# A nanobody against a Myxococcota plasmid stabilization protein

An aspartate near the start of a helix stands beside a patch of leucines on the target, a plasmid stabilization protein from Myxococcota. The surrounding site is largely helical and rich in acidic side chains. All structures and binding outcomes described here are computed predictions, not measurements.

Target sequence: MRVVVLDEADAELTAAADWYEQEREGLGDDLLAETDRVLNAIASSPTTWPLVPGSKVVRRFLFTRFPYVAYFVIRDEHALVLAFGHTSRRPGYWRNRLK

Starting nanobody: QVQLVETGGGLVQPGGSLRLSCTASGFTFSDFSMRWVRQAPGKGLEWLSGINSGGSSTTYADSVKGRFTISRDNAKNTLYLQMNSLQPDDTAVYFCAARPSYKPFEPGSSNSEHYWGQGTQVTVSS

The two are predicted to dock like this:
């Protein structure tokens, strides 16, 4: 399945990678490498990942090495990634990105 | 061949302004997020600012917030850094860098491509 990443999600990921790279050379690259694995897993099996609690449509994919979550929905022709959110953020902060 | 070429550096008096440009070739510029990083004499790399692939989101280090403005023109494959109120502590080699964006994501891909420019010297001195 094709994966589309919202501009807001891309911006969040960009900021996170920059922040980790400032903490340690190469750590931002490690975040992006895990993002590749996450997005490929979503593309391969979009319906196998758990729904967000209280949602009928939004799914989540937890990162293994980093405290981040990919939030996405399944559309007719693609998976739409709404957010890459730090686990400390308010649950559902991305809800306004549902079009 | 991939290239990032910084221009616009030079000598400027304290309080002055400079605009740096970074011209990209050999890759699809609009598929990459961009950054400015500097290295002062005898110091490590300092991240300054980032901008996402579409230009809709910008971030700044506290040390430059309010003085520096990052922007991009995807039609010209060019990244910019407007630097105002320059002080001697801003003296450094300034680099642009490109990292993959996920805004178009191709299934089965790996976004490991990173590109760096050669840097341009900025010297702030009376």

Residues are numbered sequentially along each chain, not by an antibody scheme. Substitutions are always in the nanobody. Each design is made from, and compared with, the best so far, called the working design.

Design 1. S33N+K103I alters Ser33 in CDR1, which rests on target Thr14, and Lys103 in CDR3, which forms a salt bridge with target Asp7. The pair is predicted to weaken binding and is dropped. Asn33 hydrogen-bonds to target Asp10 and Thr14, while Ile103 lies against Val5, Asp7 and Asp10 with no salt bridge. Losing a positive charge beside these aspartates may outweigh the gain, although the two effects are not separated.

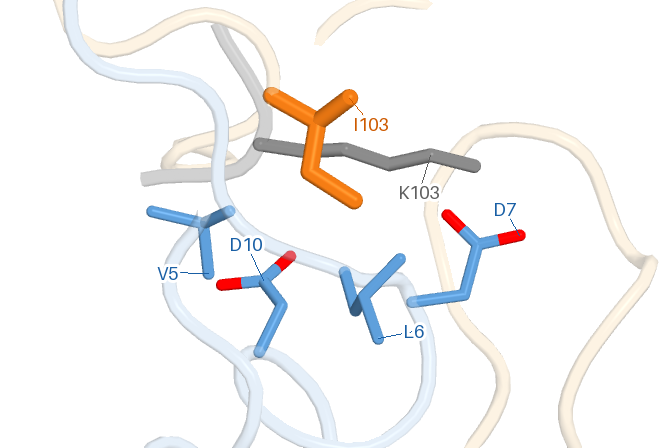
K103I beside target Val5, Asp7 and Asp10, with the old side chain in gray, the new one in orange and target residues in blue. In every panel, a dashed line is a polar contact in that particular model; the text goes by what most predictions agree on, which may be fewer bonds.

Design 2. H114K replaces a CDR3 histidine that touches and hydrogen-bonds to target Asp29. Predicted binding is essentially unchanged, so the starting nanobody remains the working design. Lys114 forms a salt bridge with Asp29, a gain perhaps offset as binder Arg99 loses its bridge to target Glu21 and binder Ser101 its hydrogen bond to Asp10.

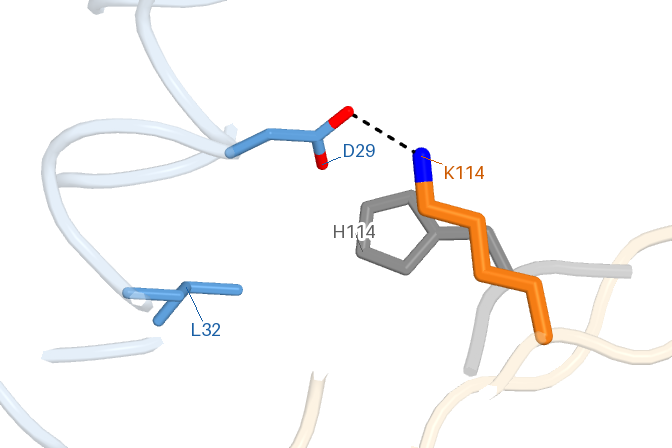
H114K with target Asp29 and Leu32.

Design 3. N52H+F105W+H114K combines that substitution with changes to CDR2 Asn52, which touches target Ala11, and CDR3 Phe105, which covers target Val3, Leu39 and Asn40. It ranks higher and becomes the working design. His52 hydrogen-bonds to target Asp7 and Asp10, Trp105 covers the same patch as phenylalanine, and Lys114 pairs with Asp29. Since H114K alone is neutral, the gain plausibly involves the histidine, the larger aromatic ring, or both.

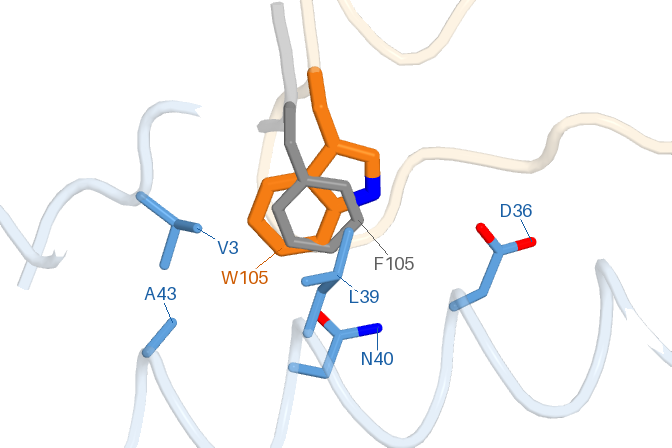
F105W with target Val3, Leu39 and Asn40.

Design 4. Y102P replaces a CDR3 tyrosine lodged among target Val5, Leu13, Leu32, Thr35, Asp36 and Leu39. Its hydroxyl hydrogen-bonds to Asp36 and the Leu32 backbone, and its own backbone bonds to Asp10. The substitution is predicted to impair binding severely and is discarded. Pro102 touches only Val5, Leu13 and Leu39. Proline lacks the aromatic ring, the hydroxyl and the backbone NH, which probably explains the size of the loss.

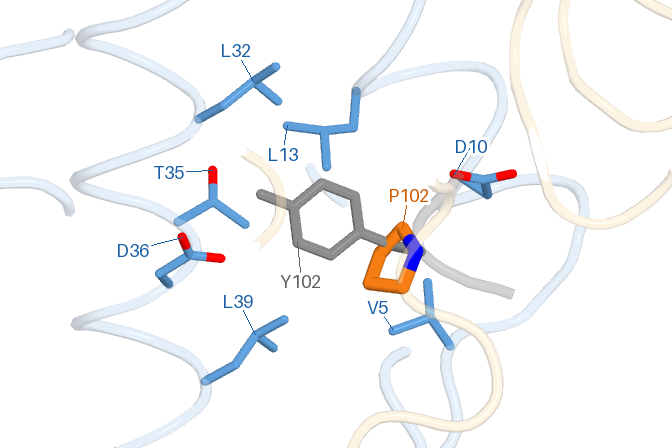
Y102P among target Asp10, Leu13, Leu32, Asp36 and Leu39.

Design 5. R35Q+G50D+S101E changes CDR1 Arg35, salt-bridged to target Asp18, along with CDR2 Gly50 and CDR3 Ser101, which graze target Asp18 and Asp10 respectively. The design ranks far lower and is set aside. No reliable binding arrangement emerges, so its contacts are unknown. Repulsion is a reasonable inference, because a positive charge disappears and negative ones arrive opposite aspartates.

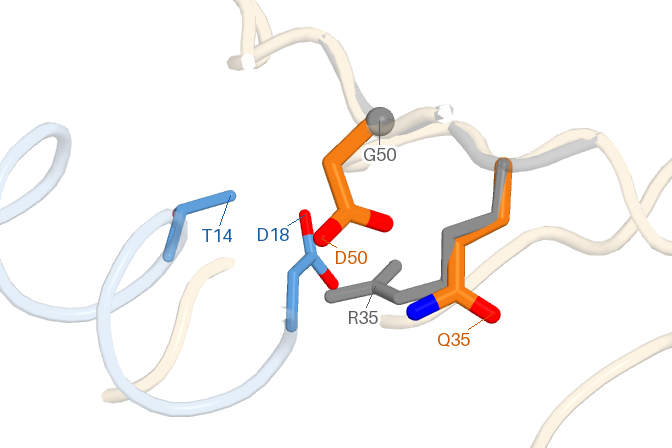
R35Q+G50D laid onto the working design's pose, near target Thr14 and Asp18.

Design 6. H52N+S57A+K114H reverts His52, bonded to target Asp7 and Asp10, and Lys114, paired with target Asp29. It also changes CDR2 Ser57, which brushes target Ala11. Binding is predicted to weaken greatly, and the working design stands. Asn52 rests on Ala11 and Thr14, Ala57 touches Ala11, and His114 scarcely reaches Asp29. Giving up polar contacts to separate acidic patches at once is the likely cost.

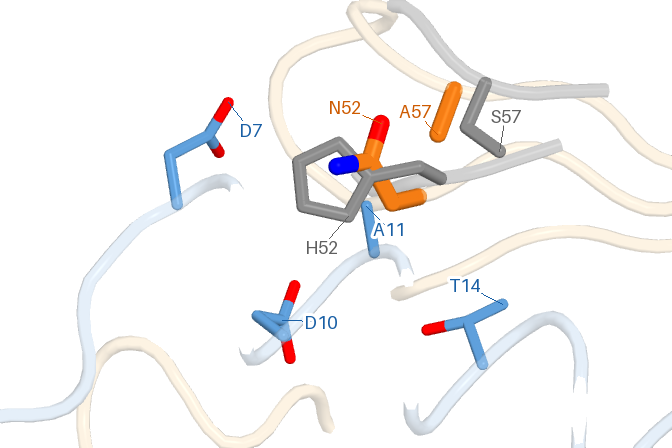
H52N+S57A with target Asp7, Asp10, Ala11 and Thr14.

Design 7. K103R exchanges the lysine lying against target Asp7 for another basic residue. This is predicted to strengthen binding and is carried forward. Arg103 contacts target Leu6, Asp7 and Asp10 and hydrogen-bonds to the Val5 backbone. Arginine probably suits this acidic edge because it keeps the charge while offering longer reach and a broader hydrogen-bonding group.

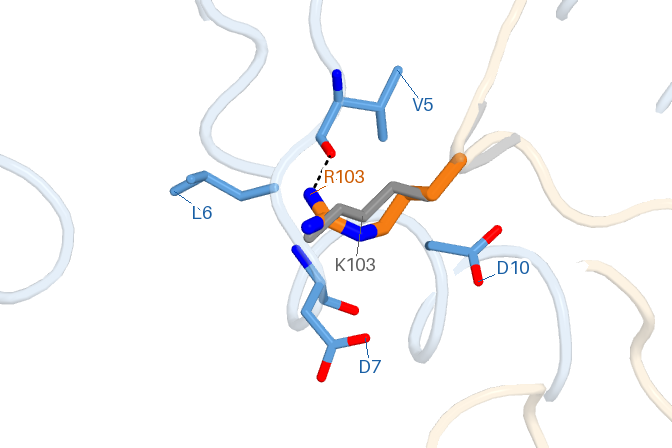
K103R with target Val5, Leu6, Asp7 and Asp10.

Design 8. R103I puts a branched hydrocarbon in place of that arginine, which spans target Val5, Leu6, Asp7 and Asp10. The result ranks lower, so arginine stays. Ile103 still touches the aspartates but loses Leu6 and the bond to Val5. A nonpolar side chain appears poorly matched to these carboxylates, which supports the reading of design 1.

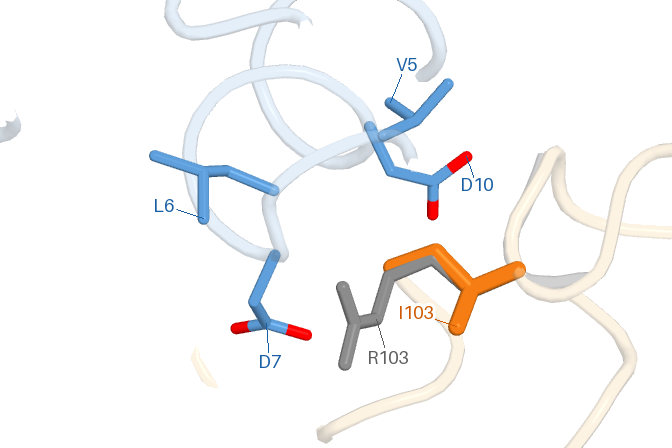
R103I with target Val5, Leu6, Asp7 and Asp10.

Design 9. S33G+T59I+Y102F alters Ser33, now only brushing target Thr14; CDR2 Thr59, which touches target Ala15 and bonds to Asp18; and Tyr102, whose hydroxyl bonds to target Leu32 and Asp36. Together they are predicted to impair binding greatly, and none is kept. Gly33 makes no stable contact, Ile59 retains only Ala15, and Phe102 keeps most of the packing without the hydroxyl's bonds. Lost hydrogen bonding is the probable cause, but it cannot be assigned to one position.

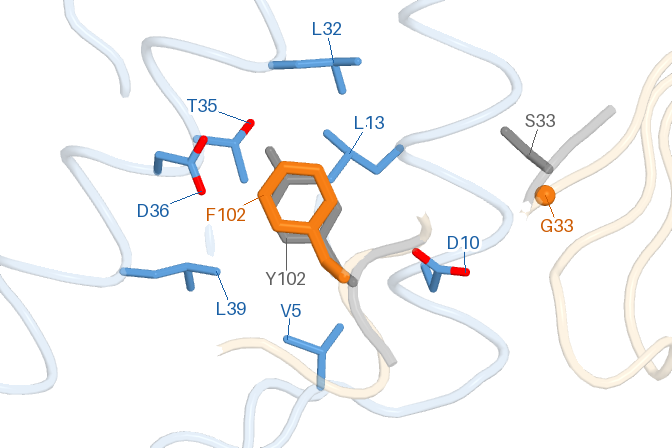
Y102F+S33G with target Asp10, Leu13, Leu32, Asp36 and Leu39.

Design 10. Y102T places a smaller hydroxyl-bearing residue where tyrosine reaches across the target leucines to Asp36. It ranks far lower and is dropped. Thr102 bonds to target Asp10 through backbone and side chain, but all the packing is gone. A hydroxyl is apparently insufficient without a ring to fill the hydrophobic patch and carry it to Asp36.

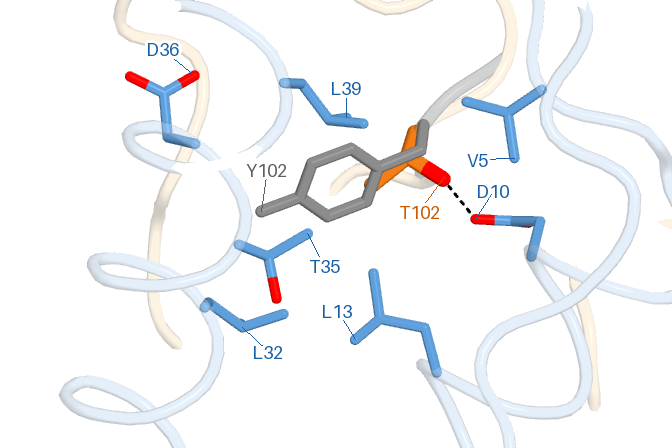
Y102T among target Asp10, Leu13, Leu32, Asp36 and Leu39.

Design 11. G50L+S101G+S112K changes CDR2 Gly50 and CDR3 Ser101 and Ser112, in marginal contact with target Asp18, Asp10 and Asp29 respectively. Predicted binding weakens sharply, and the design is discarded. The nanobody cannot be placed reliably, so contacts offer no explanation. Leucine might crowd the space at position 50, or the other substitutions might disturb the shape of CDR3.

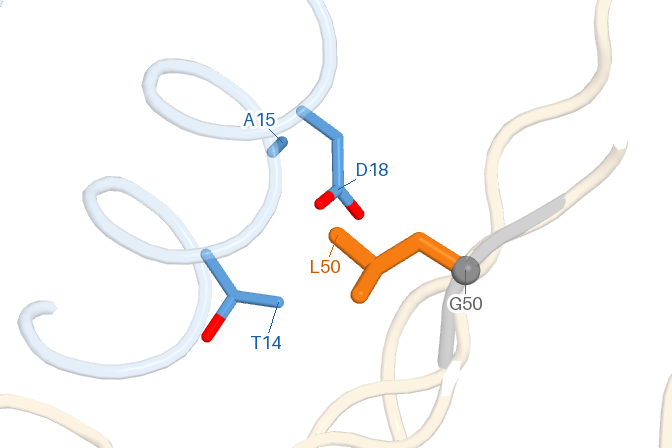
G50L laid onto the working design's pose, near target Thr14, Ala15 and Asp18.

Design 12. H52N alone replaces the histidine that bonds to target Asp7 and lies against Asp10, Ala11 and Thr14. The reversion is predicted to impair binding, so histidine is retained. Asn52 keeps Ala11 and Thr14 but loses the aspartates. The imidazole's reach toward these acids therefore seems useful, and it probably contributes to the outcomes of designs 3 and 6.

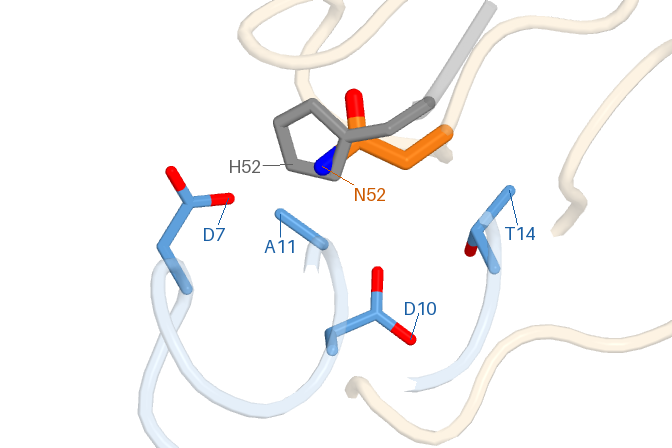
H52N with target Asp7, Asp10, Ala11 and Thr14.

Design 13. S33D+W105S+N111L alters Ser33, near target Thr14; Trp105, over target Val3, Leu39 and Asn40; and CDR3 Asn111, whose backbone bonds to target Asp36. This combination ranks far lower and is not kept. No dependable complex is predicted. An added carboxylate near target Asp10 and the loss of aromatic cover are both plausible causes, and an effect of Leu111 cannot be excluded.

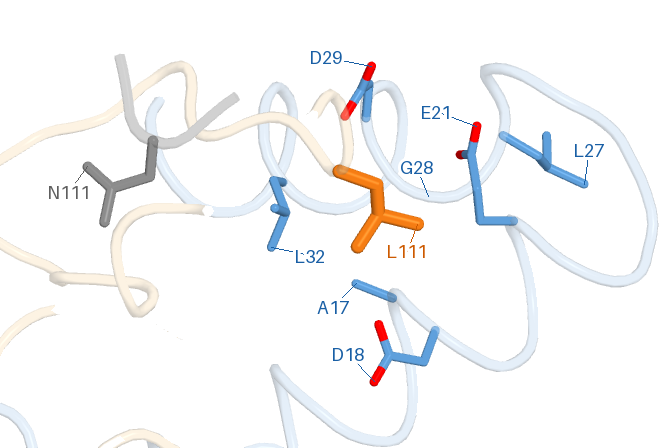
N111L laid onto the working design's pose, with target Asp18, Glu21, Asp29 and Leu32.

Design 14. S33N+P104V changes Ser33, still grazing target Thr14, and CDR3 Pro104, which has no persistent target contact. The pair is predicted to improve binding and gives the new working design. Asn33 hydrogen-bonds to target Asp10 and Thr14, while Val104 also lacks a stable contact. Binder Ser101 and Tyr102 gain contacts with Asp10, although Arg103 lets go of Val5, Leu6 and Asp10. The longer amide may supply the gain, as may a loop adjustment after proline is removed.

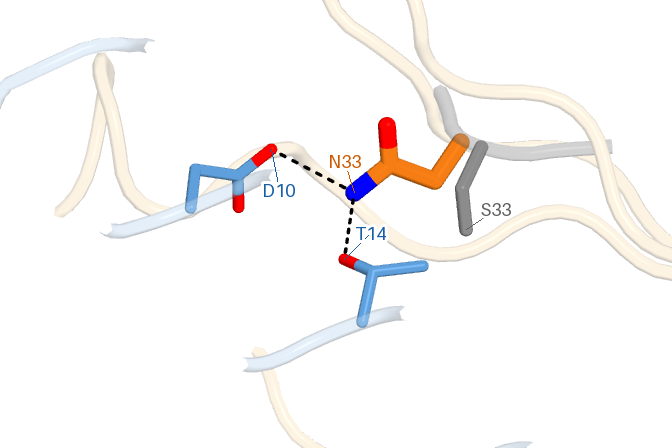
S33N with target Asp10 and Thr14.

Design 15. N33V+Y102F replaces the amide bonded to target Asp10 and Thr14 and removes the hydroxyl bonded to target Leu32 and Asp36. Binding is predicted to weaken, and neither substitution is kept. Val33 still rests on Thr14 and Phe102 still lies among the leucines, but their side chains cannot hydrogen-bond. As in design 9, packing alone seems insufficient, though the positions again change together.

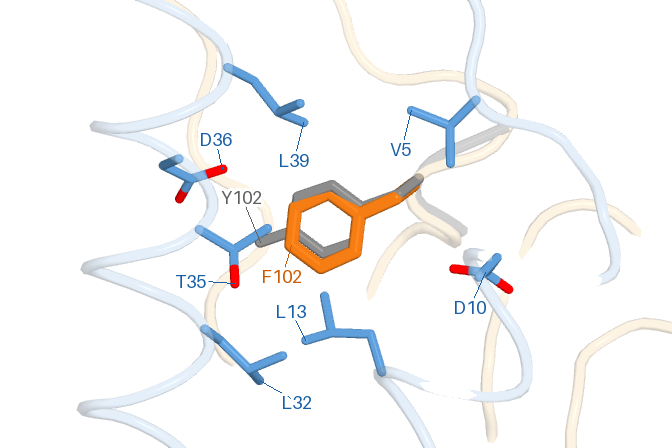
Y102F among target Asp10, Leu13, Leu32, Asp36 and Leu39.

Design 16. S110N lengthens a CDR3 serine that hydrogen-bonds to target Asp36. The design ranks about the same, and serine stays. Asn110 only skims Asp36, and binder Ser112 loses its backbone bond to that residue. These bonds may be dispensable because other binder residues, including Tyr102, still engage Asp36.

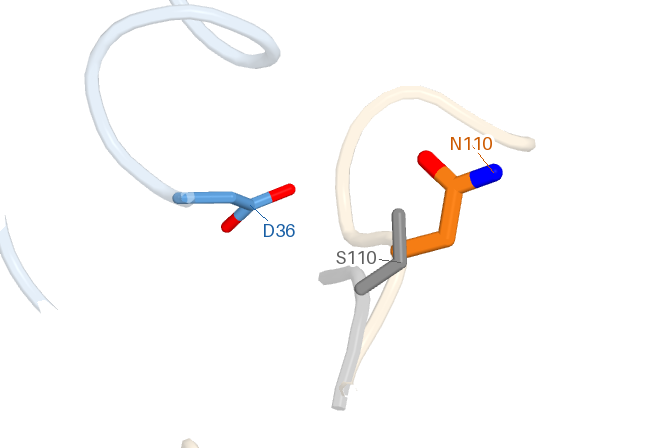
S110N with target Asp36.

The best overall is design 14, which carries S33N+N52H+K103R+P104V+F105W+H114K. It ranks far higher than the starting nanobody, and its interface is predicted with confidence.

Final sequence: QVQLVETGGGLVQPGGSLRLSCTASGFTFSDFNMRWVRQAPGKGLEWLSGIHSGGSSTTYADSVKGRFTISRDNAKNTLYLQMNSLQPDDTAVYFCAARPSYRVWEPGSSNSEKYWGQGTQVTVSS

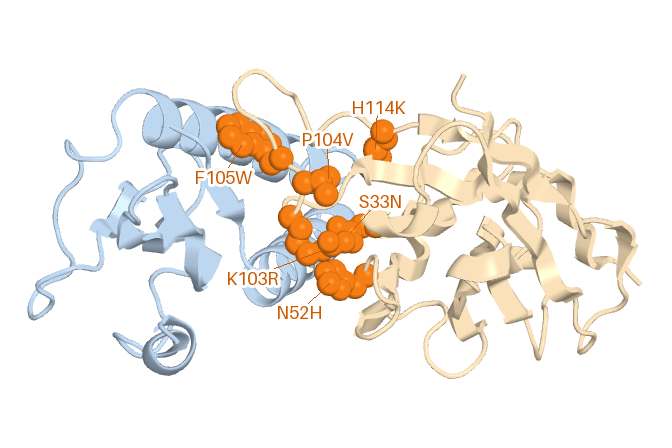
The final complex, with the target in pale blue, the binder in pale orange and side chains that differ from the start as orange spheres.

The predictions favor a binder that covers the target's hydrophobic patch with aromatic rings and meets the surrounding acids with hydrogen-bond donors and positive charges. Binder Tyr102 is central, with its ring among the leucines and its hydroxyl at target Asp36 and the Leu32 backbone. Single substitutions also support arginine at binder position 103 and histidine at 52, near target Asp7 and Asp10. Support for Asn33 at target Asp10 and Thr14, a large aromatic at 105 over Val3 and Leu39, Arg35 opposite Asp18, and Lys114 opposite Asp29 comes only from combined substitutions.

The predictions disfavor small residues at binder position 102, isoleucine at 103 and asparagine at 52. With less certainty, they also argue against removing the hydroxyl of Tyr102, enlarging Gly50 or adding carboxylates opposite this already acidic surface.